# A nanobody on the helix and strand of an HMA domain

The surface we are looking at belongs to an HMA domain-containing protein from Betaproteobacteria. A helix runs beside a beta strand, and our binder, a nanobody, covers both.

The target's sequence: MEQIEFKVAGMTCGACVARVTRTLLSIPGVRNAEVDLARGMARAQVDDIAAVQPALLQALAAAGYPSEPLTGSAVSVEGTQGAAPGGSSSDPRANRGGCCCGH

The starting nanobody: QVQLQESGGGLVQAGGSLRLSCAASGTIGRVIESGWYRQAPGKQREWVAGINDDGGTDYADFVKGRFTISRDNAKNTVFLQMNSLKPEDTAVYYCNRLIESGPPYVVPWGKGTQVTVSS

In silico complex, binder last:
């Protein structure tokens, strides 16, 4: 059993945590997950880091939470980090029920 | 720490119904969402249904219209009513909770209950 720690952009409330968690738990090879909302970080318990990490990062980005491993790698996806001006799908103008708690 | 216990599984004929229960006990933090997942032998675990802390529900496409998630907050119990069961629904069903237990949110799981649907 191995673990991946990663930084998750865009988590602002409990609803964001729920969405990130469901995304992680639906990925093949992920056994369980923990999320630290205050630090913007998550940890996944996985069968094999090399097999799981690409799918994990891709799925989180597709859900609107671009993420990077805590091994110091650069973020492979730009424009949706937790800063508000990024033009992400959590844009307040979209007014959808994403993880934006400010509407 | 929280402990989850599923019950209500069993053998049922296609077209039949079962009601699964997931009772939580122990020290329970703030529950953000409760969920049901399933895993058939040799297959990936898949999400089935969820209910969030304000009562909103959501379902996977393959069970919409047949399954209903609900809860009894007084008993810390979440239910999955499964109607019109098909052999494809055969799996071990697991419940979980998403819990704010301090700085981290954590996901305790139950041990699972077997559901078998015969043709």
């Amino acid at each position: 059993m191995e673990q991946i720690e990663f930084k998750v952009a865009g988590m602002t409330c409990g609803a964001c945590v729920a969405r990130v968690t469901r995304t992680l738990l639906s990925i093949p090879g992920v056994r369980n997950a923990e999320v630290d909302l205050a630090r913007g970080m998550a940890r996944a318990q996985v069968d094999d880091i090399a097999a799981v990490q690409p799918a994990l990062l891709q799925a989180l980005a597709a859900a609107g939470y671009p993420s990077e491993p805590l091994t110091g790698s650069a973020v492979s996806v730009e424009g949706t980090q937790g800063a508000a001006p990024g033009g992400s799908s959590s844009d307040p103008r979209a007014n959808r029920g994403g993880c934006c708690c400010g509407h | 720490q929280v402990q989850l216990q599923e019950s209500g599984g069993g053998l049922v004929q296609a077209g039949g119904s079962l009601r699964l229960s997931c009772a939580a006990s122990g020290t329970i933090g703030r529950v953000i969402e409760s969920g049901w997942y399933r895993q058939a032998p040799g297959k990936q675990r898949e999400w089935v249904a969820g209910i969030n802390d304000d009562g909103g529900t959501d379902y996977a496409d393959f069970v919409k219209g047949r399954f209903t998630i609900s809860r009894d907050n007084a008993k810390n119990t979440v239910f999955l009513q499964m109607n019109s069961l098909k052999p494809e629904d055969t799996a071990v069903y697991y419940c979980n909770r998403l819990i704010e237990s301090g700085p981290p949110y954590v996901v305790p799981w139950g041990k699972g209950t077997q559901v078998t649907v015969s043709s």

Numbering is sequential along each chain, with no antibody scheme. All the structures and outcomes here are computed, and none is measured.

On the target, the helix presents G14, V17, A18, T21, R22 and L25, and the strand runs from R31 to D36. The binder lays CDR3 along that strand, while CDR1, CDR2 and framework residues meet the helix. Each round mutates the best design so far, the incumbent.

## CDR2 and the strand edge

We begin in CDR2, where the D58Q mutation does not appreciably alter the binder's predicted affinity. The aspartate forms a salt bridge with target R22, and glutamine replaces it with a hydrogen bond. A neutral polar partner seems adequate here, but with no gain we keep the incumbent.

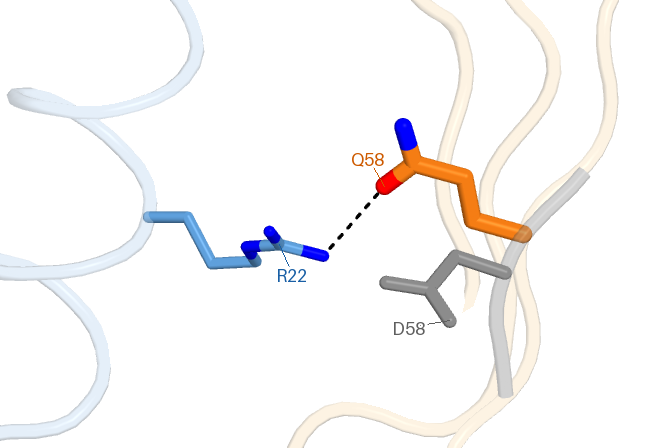
D58Q beside target R22, with the old side chain gray, the new one orange and target residues blue. Here and below, any dashes link polar atoms that lie close in one sampled model; a bond that most other predictions lack is treated as absent in the text.

With V107A in CDR3, the binder is predicted to bind less readily. Valine packs on target L25 and makes a backbone hydrogen bond to target N32, whereas alanine only grazes the area. The hydrogen bond to the backbone of target R31 also passes from binder R45 to W109. Alanine is probably too small to seat this stretch, so valine stays.

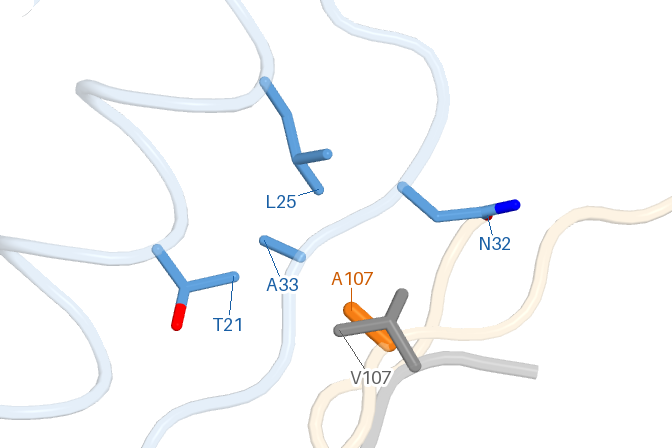
V107A with target T21, L25, N32 and A33.

Following P104F, the target should be bound about as well as by the incumbent, in the model. Proline scarcely reaches target V35 and D36, while phenylalanine packs against E34 and D36. The added contact brings no clear benefit, and we leave it.

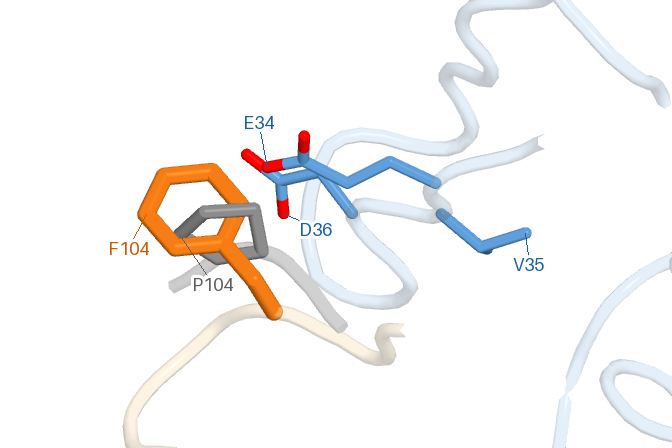
P104F with target E34, V35 and D36.

## CDR3 against the helix

L98I/Y105V leaves the predicted hold on the target far looser. Binder L98 lies on target V17, A18 and T21, but isoleucine keeps only T21. Binder Y105 spans target V17, V35 and L37; valine loses L37, though it keeps the backbone hydrogen bond to V35. Binder V106 also leaves target E34. We cannot divide the blame, and we drop both.

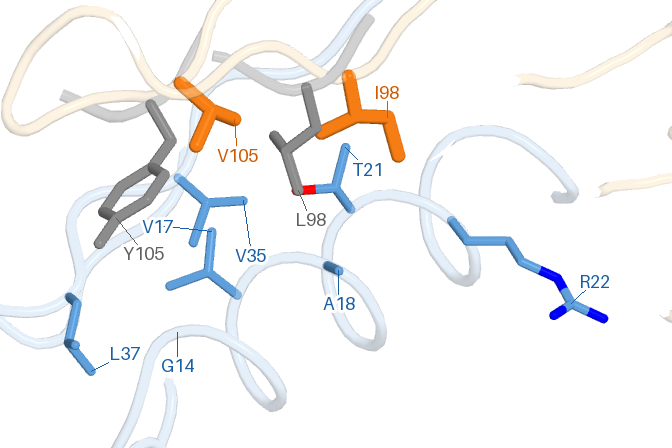
L98I/Y105V with target residues including V17, A18, T21, V35 and L37.

The binder bearing L98D is predicted to engage far less tightly than the incumbent. No reliable bound arrangement emerges, so we have no new contacts to read. Burying a charge against the mostly nonpolar patch of target V17, A18 and T21 is plausibly costly.

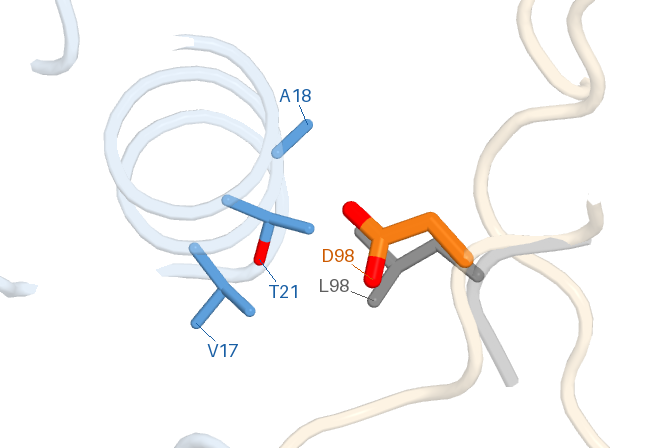
L98D, overlaid on the earlier design's pose, with target V17, A18 and T21.

The Y105L mutation greatly decreases predicted affinity. Leucine keeps target V17 and the backbone bond to V35, but stops packing on V35 and L37. Binder L98, V106 and V107 lose packing too, which suggests that tyrosine helps position the whole loop.

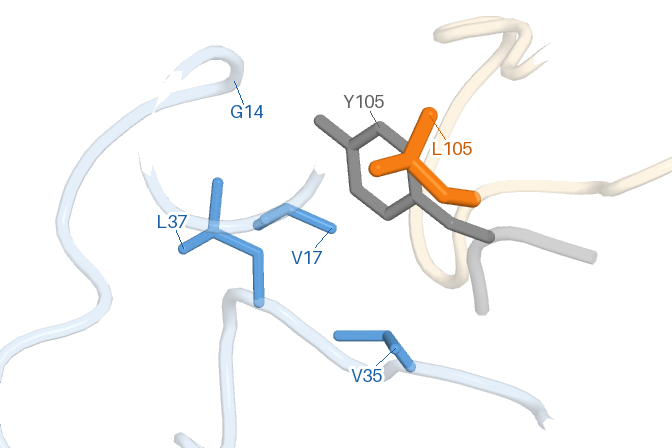
Y105L with target G14, V17, V35 and L37.

Given I32M/Y105I, the binder is expected to bind far less readily. In CDR1, methionine adds target V17 to the existing G14 contact. Isoleucine at 105, however, loses packing on target V35 and L37, and binder L98 and V106 lose contacts. This resembles the leucine result, though the pair cannot tell us what I32M does alone. The starting design remains the incumbent.

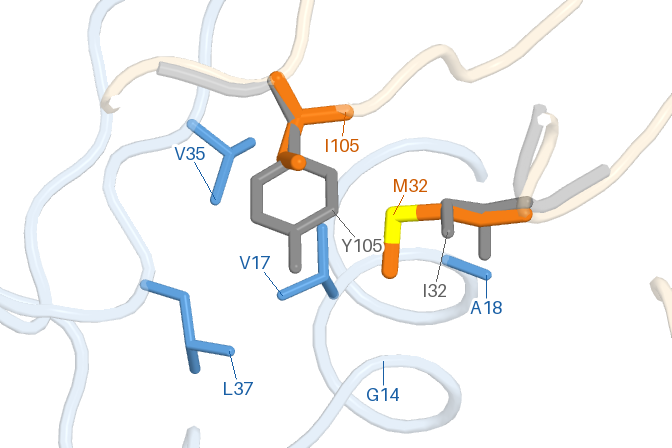
I32M/Y105I with target G14, V17, A18, V35 and L37.

## The CDR3 tip and target R22

After P103L, the model has the target bound about as well as by the incumbent. Proline brushes target V35, D36 and L37, and leucine merely brushes V35 and D36. Neither side chain appears to contribute much, and we pass over the mutation.

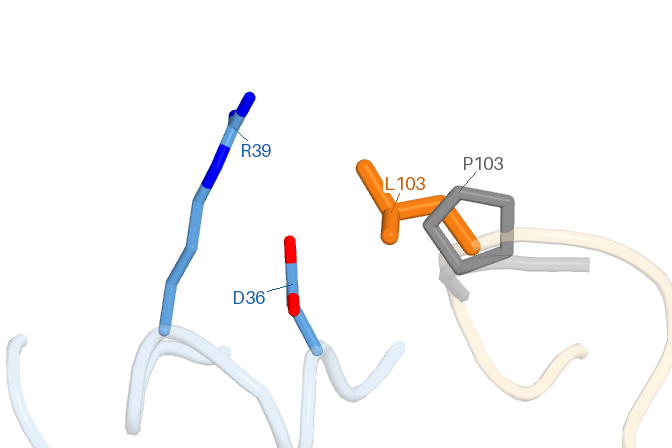
P103L with target D36 and R39.

D58E/P103G makes the predicted hold tighter than the incumbent's. Glutamate keeps the salt bridge to target R22, while glycine makes no lasting contact. Meanwhile, binder E33 gains its own salt bridge to R22, and binder P104 settles on target D36. A longer acid and a more flexible loop could each help, and this round does not separate them. We carry both forward in the new incumbent.

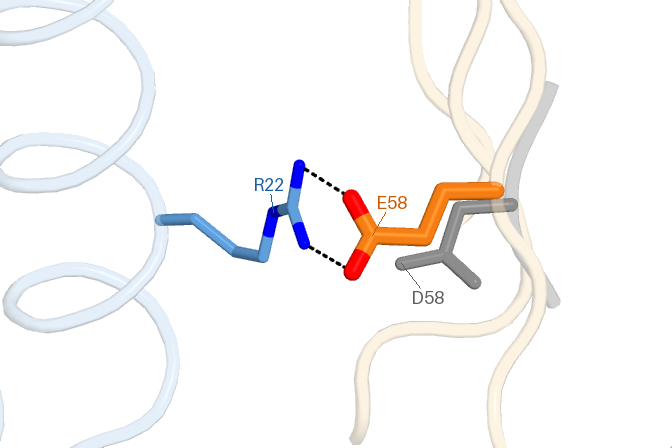
D58E beside target R22.

## The nonpolar patch around target V17

The binder carrying L98N/V106L is predicted to engage far less tightly than this incumbent. Asparagine still touches target V17 and T21, even hydrogen bonding to T21, but loses A18. Leucine at 106 packs on target E34 as valine does. Binder I32 gains target V17, while binder E33 loses its bridge to R22. The new hydrogen bond apparently cannot make up for the losses, and we keep neither mutation.

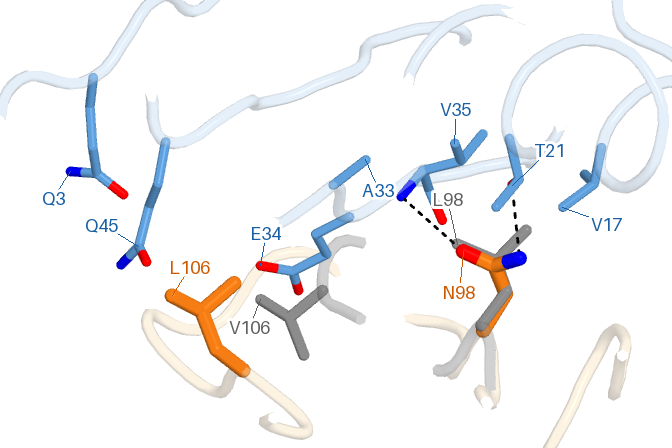
L98N/V106L, with the old binder overlaid on the new pose, near target residues including V17, T21 and E34.

Together, L98H/V107L sharply decrease predicted affinity. The incumbent has L98 on the target helix and the V107 backbone bonded to target N32, but this variant cannot be placed with confidence. Either mutation could be responsible.

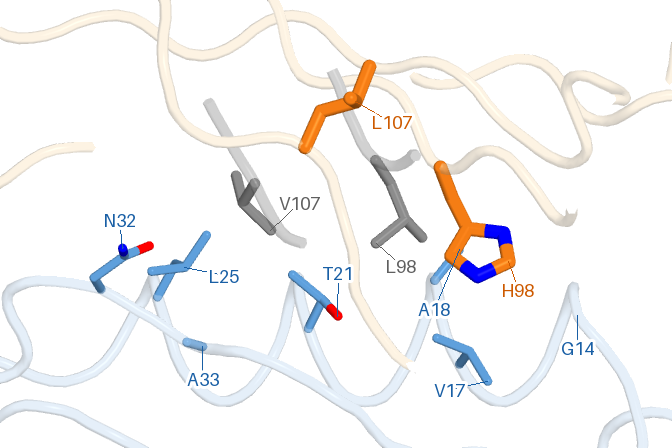
L98H/V107L with target residues including V17, A18, T21, L25 and N32.

With L98Y/Y105F, the binder is predicted to bind far less readily, again without a trustworthy pose. Both original residues meet target V17, so a ring at 98 might crowd that space. Phenylalanine at 105 only removes a hydroxyl, but we cannot judge it separately.

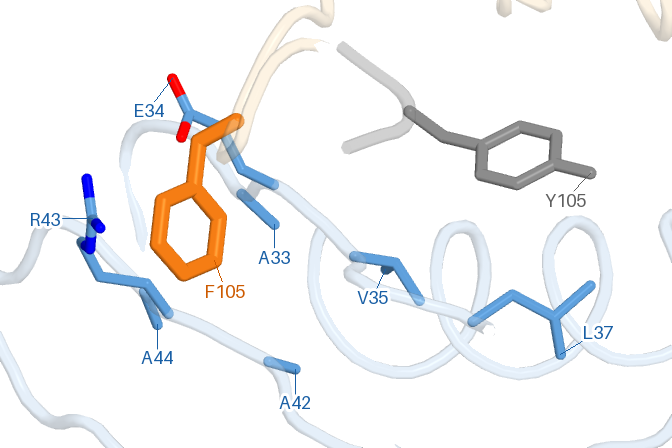
Y105F, overlaid on the earlier design's pose, with target residues including E34, V35 and L37.

Following L98A, the target is expected to be bound far worse than by the incumbent, and the model finds no convincing placement. Alanine introduces neither charge nor bulk, so we can infer that leucine's own packing on target V17, A18 and T21 matters.

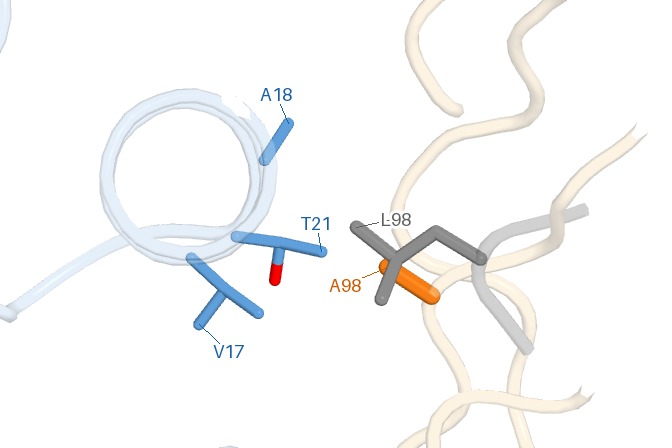
L98A with target V17, A18 and T21.

Y105S leaves the predicted hold looser. Serine keeps the backbone pairing with target V35 and adds a hydrogen bond to that same backbone. But the ring's packing on target V17, V35 and L37 is gone, and binder V106 loses target E34. The extra bond seems an incomplete substitute.

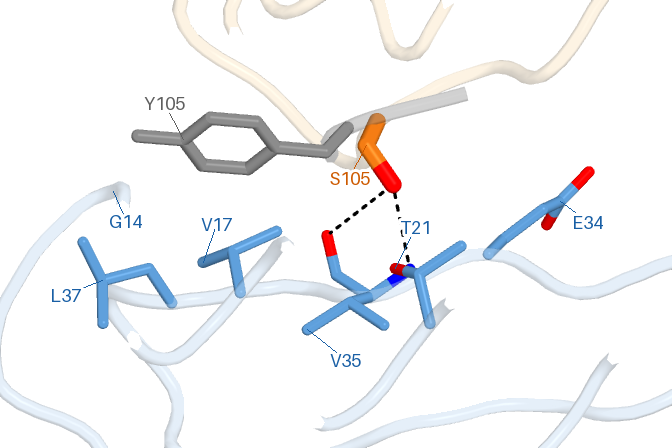
Y105S with target residues including V17, E34, V35 and L37.

The binder bearing Y105M engages far less tightly than the incumbent, by prediction. Methionine reaches target V17 and L37 and retains the backbone bond, but loses packing on V35. Binder L98 slips off target T21, and binder E33 loses its bridge to R22. Greasiness alone does not appear to replace tyrosine, although the contacts do not explain why serine suffers less. The incumbent stands.

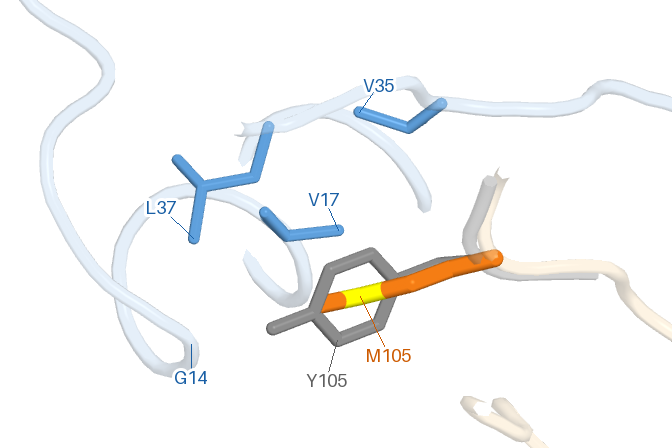
Y105M with target G14, V17, V35 and L37.

## The strand at target E34 and D36

The P104I mutation increases the binder's predicted affinity. Proline packs on target D36, and isoleucine covers both E34 and D36. Binder G103 gains a backbone hydrogen bond with target L37, and binder Y105 reaches target G14. Isoleucine favors an extended backbone, which may lengthen the strand pairing. Phenylalanine touches the same two residues without benefit, but it is tested beside P103, so the comparison is imperfect. We keep P104I.

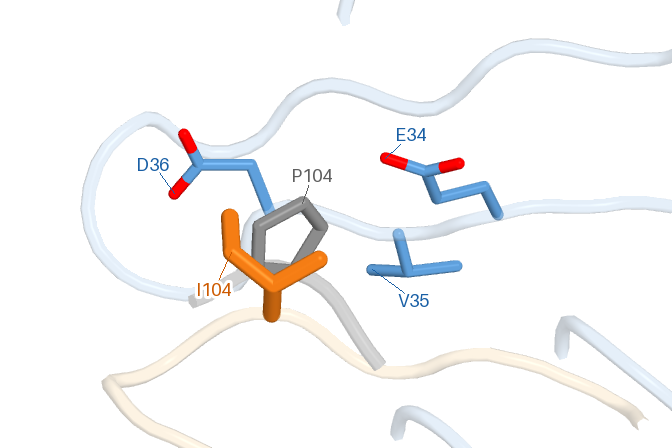
P104I with target E34, V35 and D36.

## What this surface asks of a binder

The best design overall carries D58E/P103G/P104I. It has a confidently modelled interface and is predicted to bind far better than the start.

Its sequence: QVQLQESGGGLVQAGGSLRLSCAASGTIGRVIESGWYRQAPGKQREWVAGINDDGGTEYADFVKGRFTISRDNAKNTVFLQMNSLKPEDTAVYYCNRLIESGGIYVVPWGKGTQVTVSS

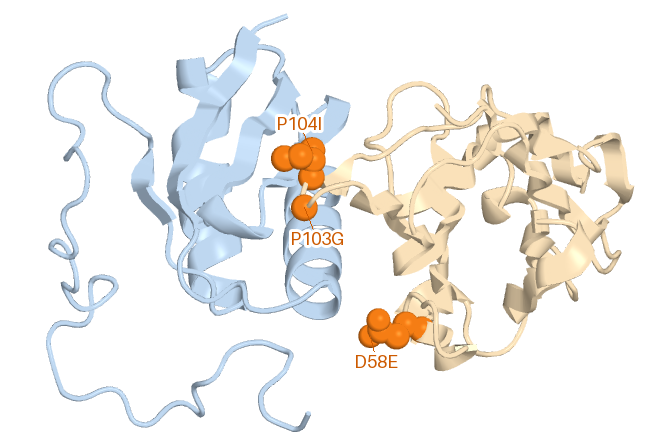
The final complex, with the target pale blue, the binder pale orange and side chains that differ from the start as orange spheres.

The predictions favor leucine at binder position 98, against target V17 and A18, and tyrosine at 105, between helix and strand. Every variant replacing either one fares worse. Valine at 107 is preferred to alanine over target L25, where binder Y37 and W109 also pack, though those two go untested.

They also favor backbone pairing along target N32, V35 and L37, with glycine at binder 103 and isoleucine at 104. Position 58 suits a polar partner for arginine: in the final model, glutamate bridges both target R19 and R22, although its benefit is never separated from that of G103.

What the predictions warn against is charging or shrinking position 98, shrinking 107, and trading the tyrosine at 105 for an aliphatic or small polar side chain.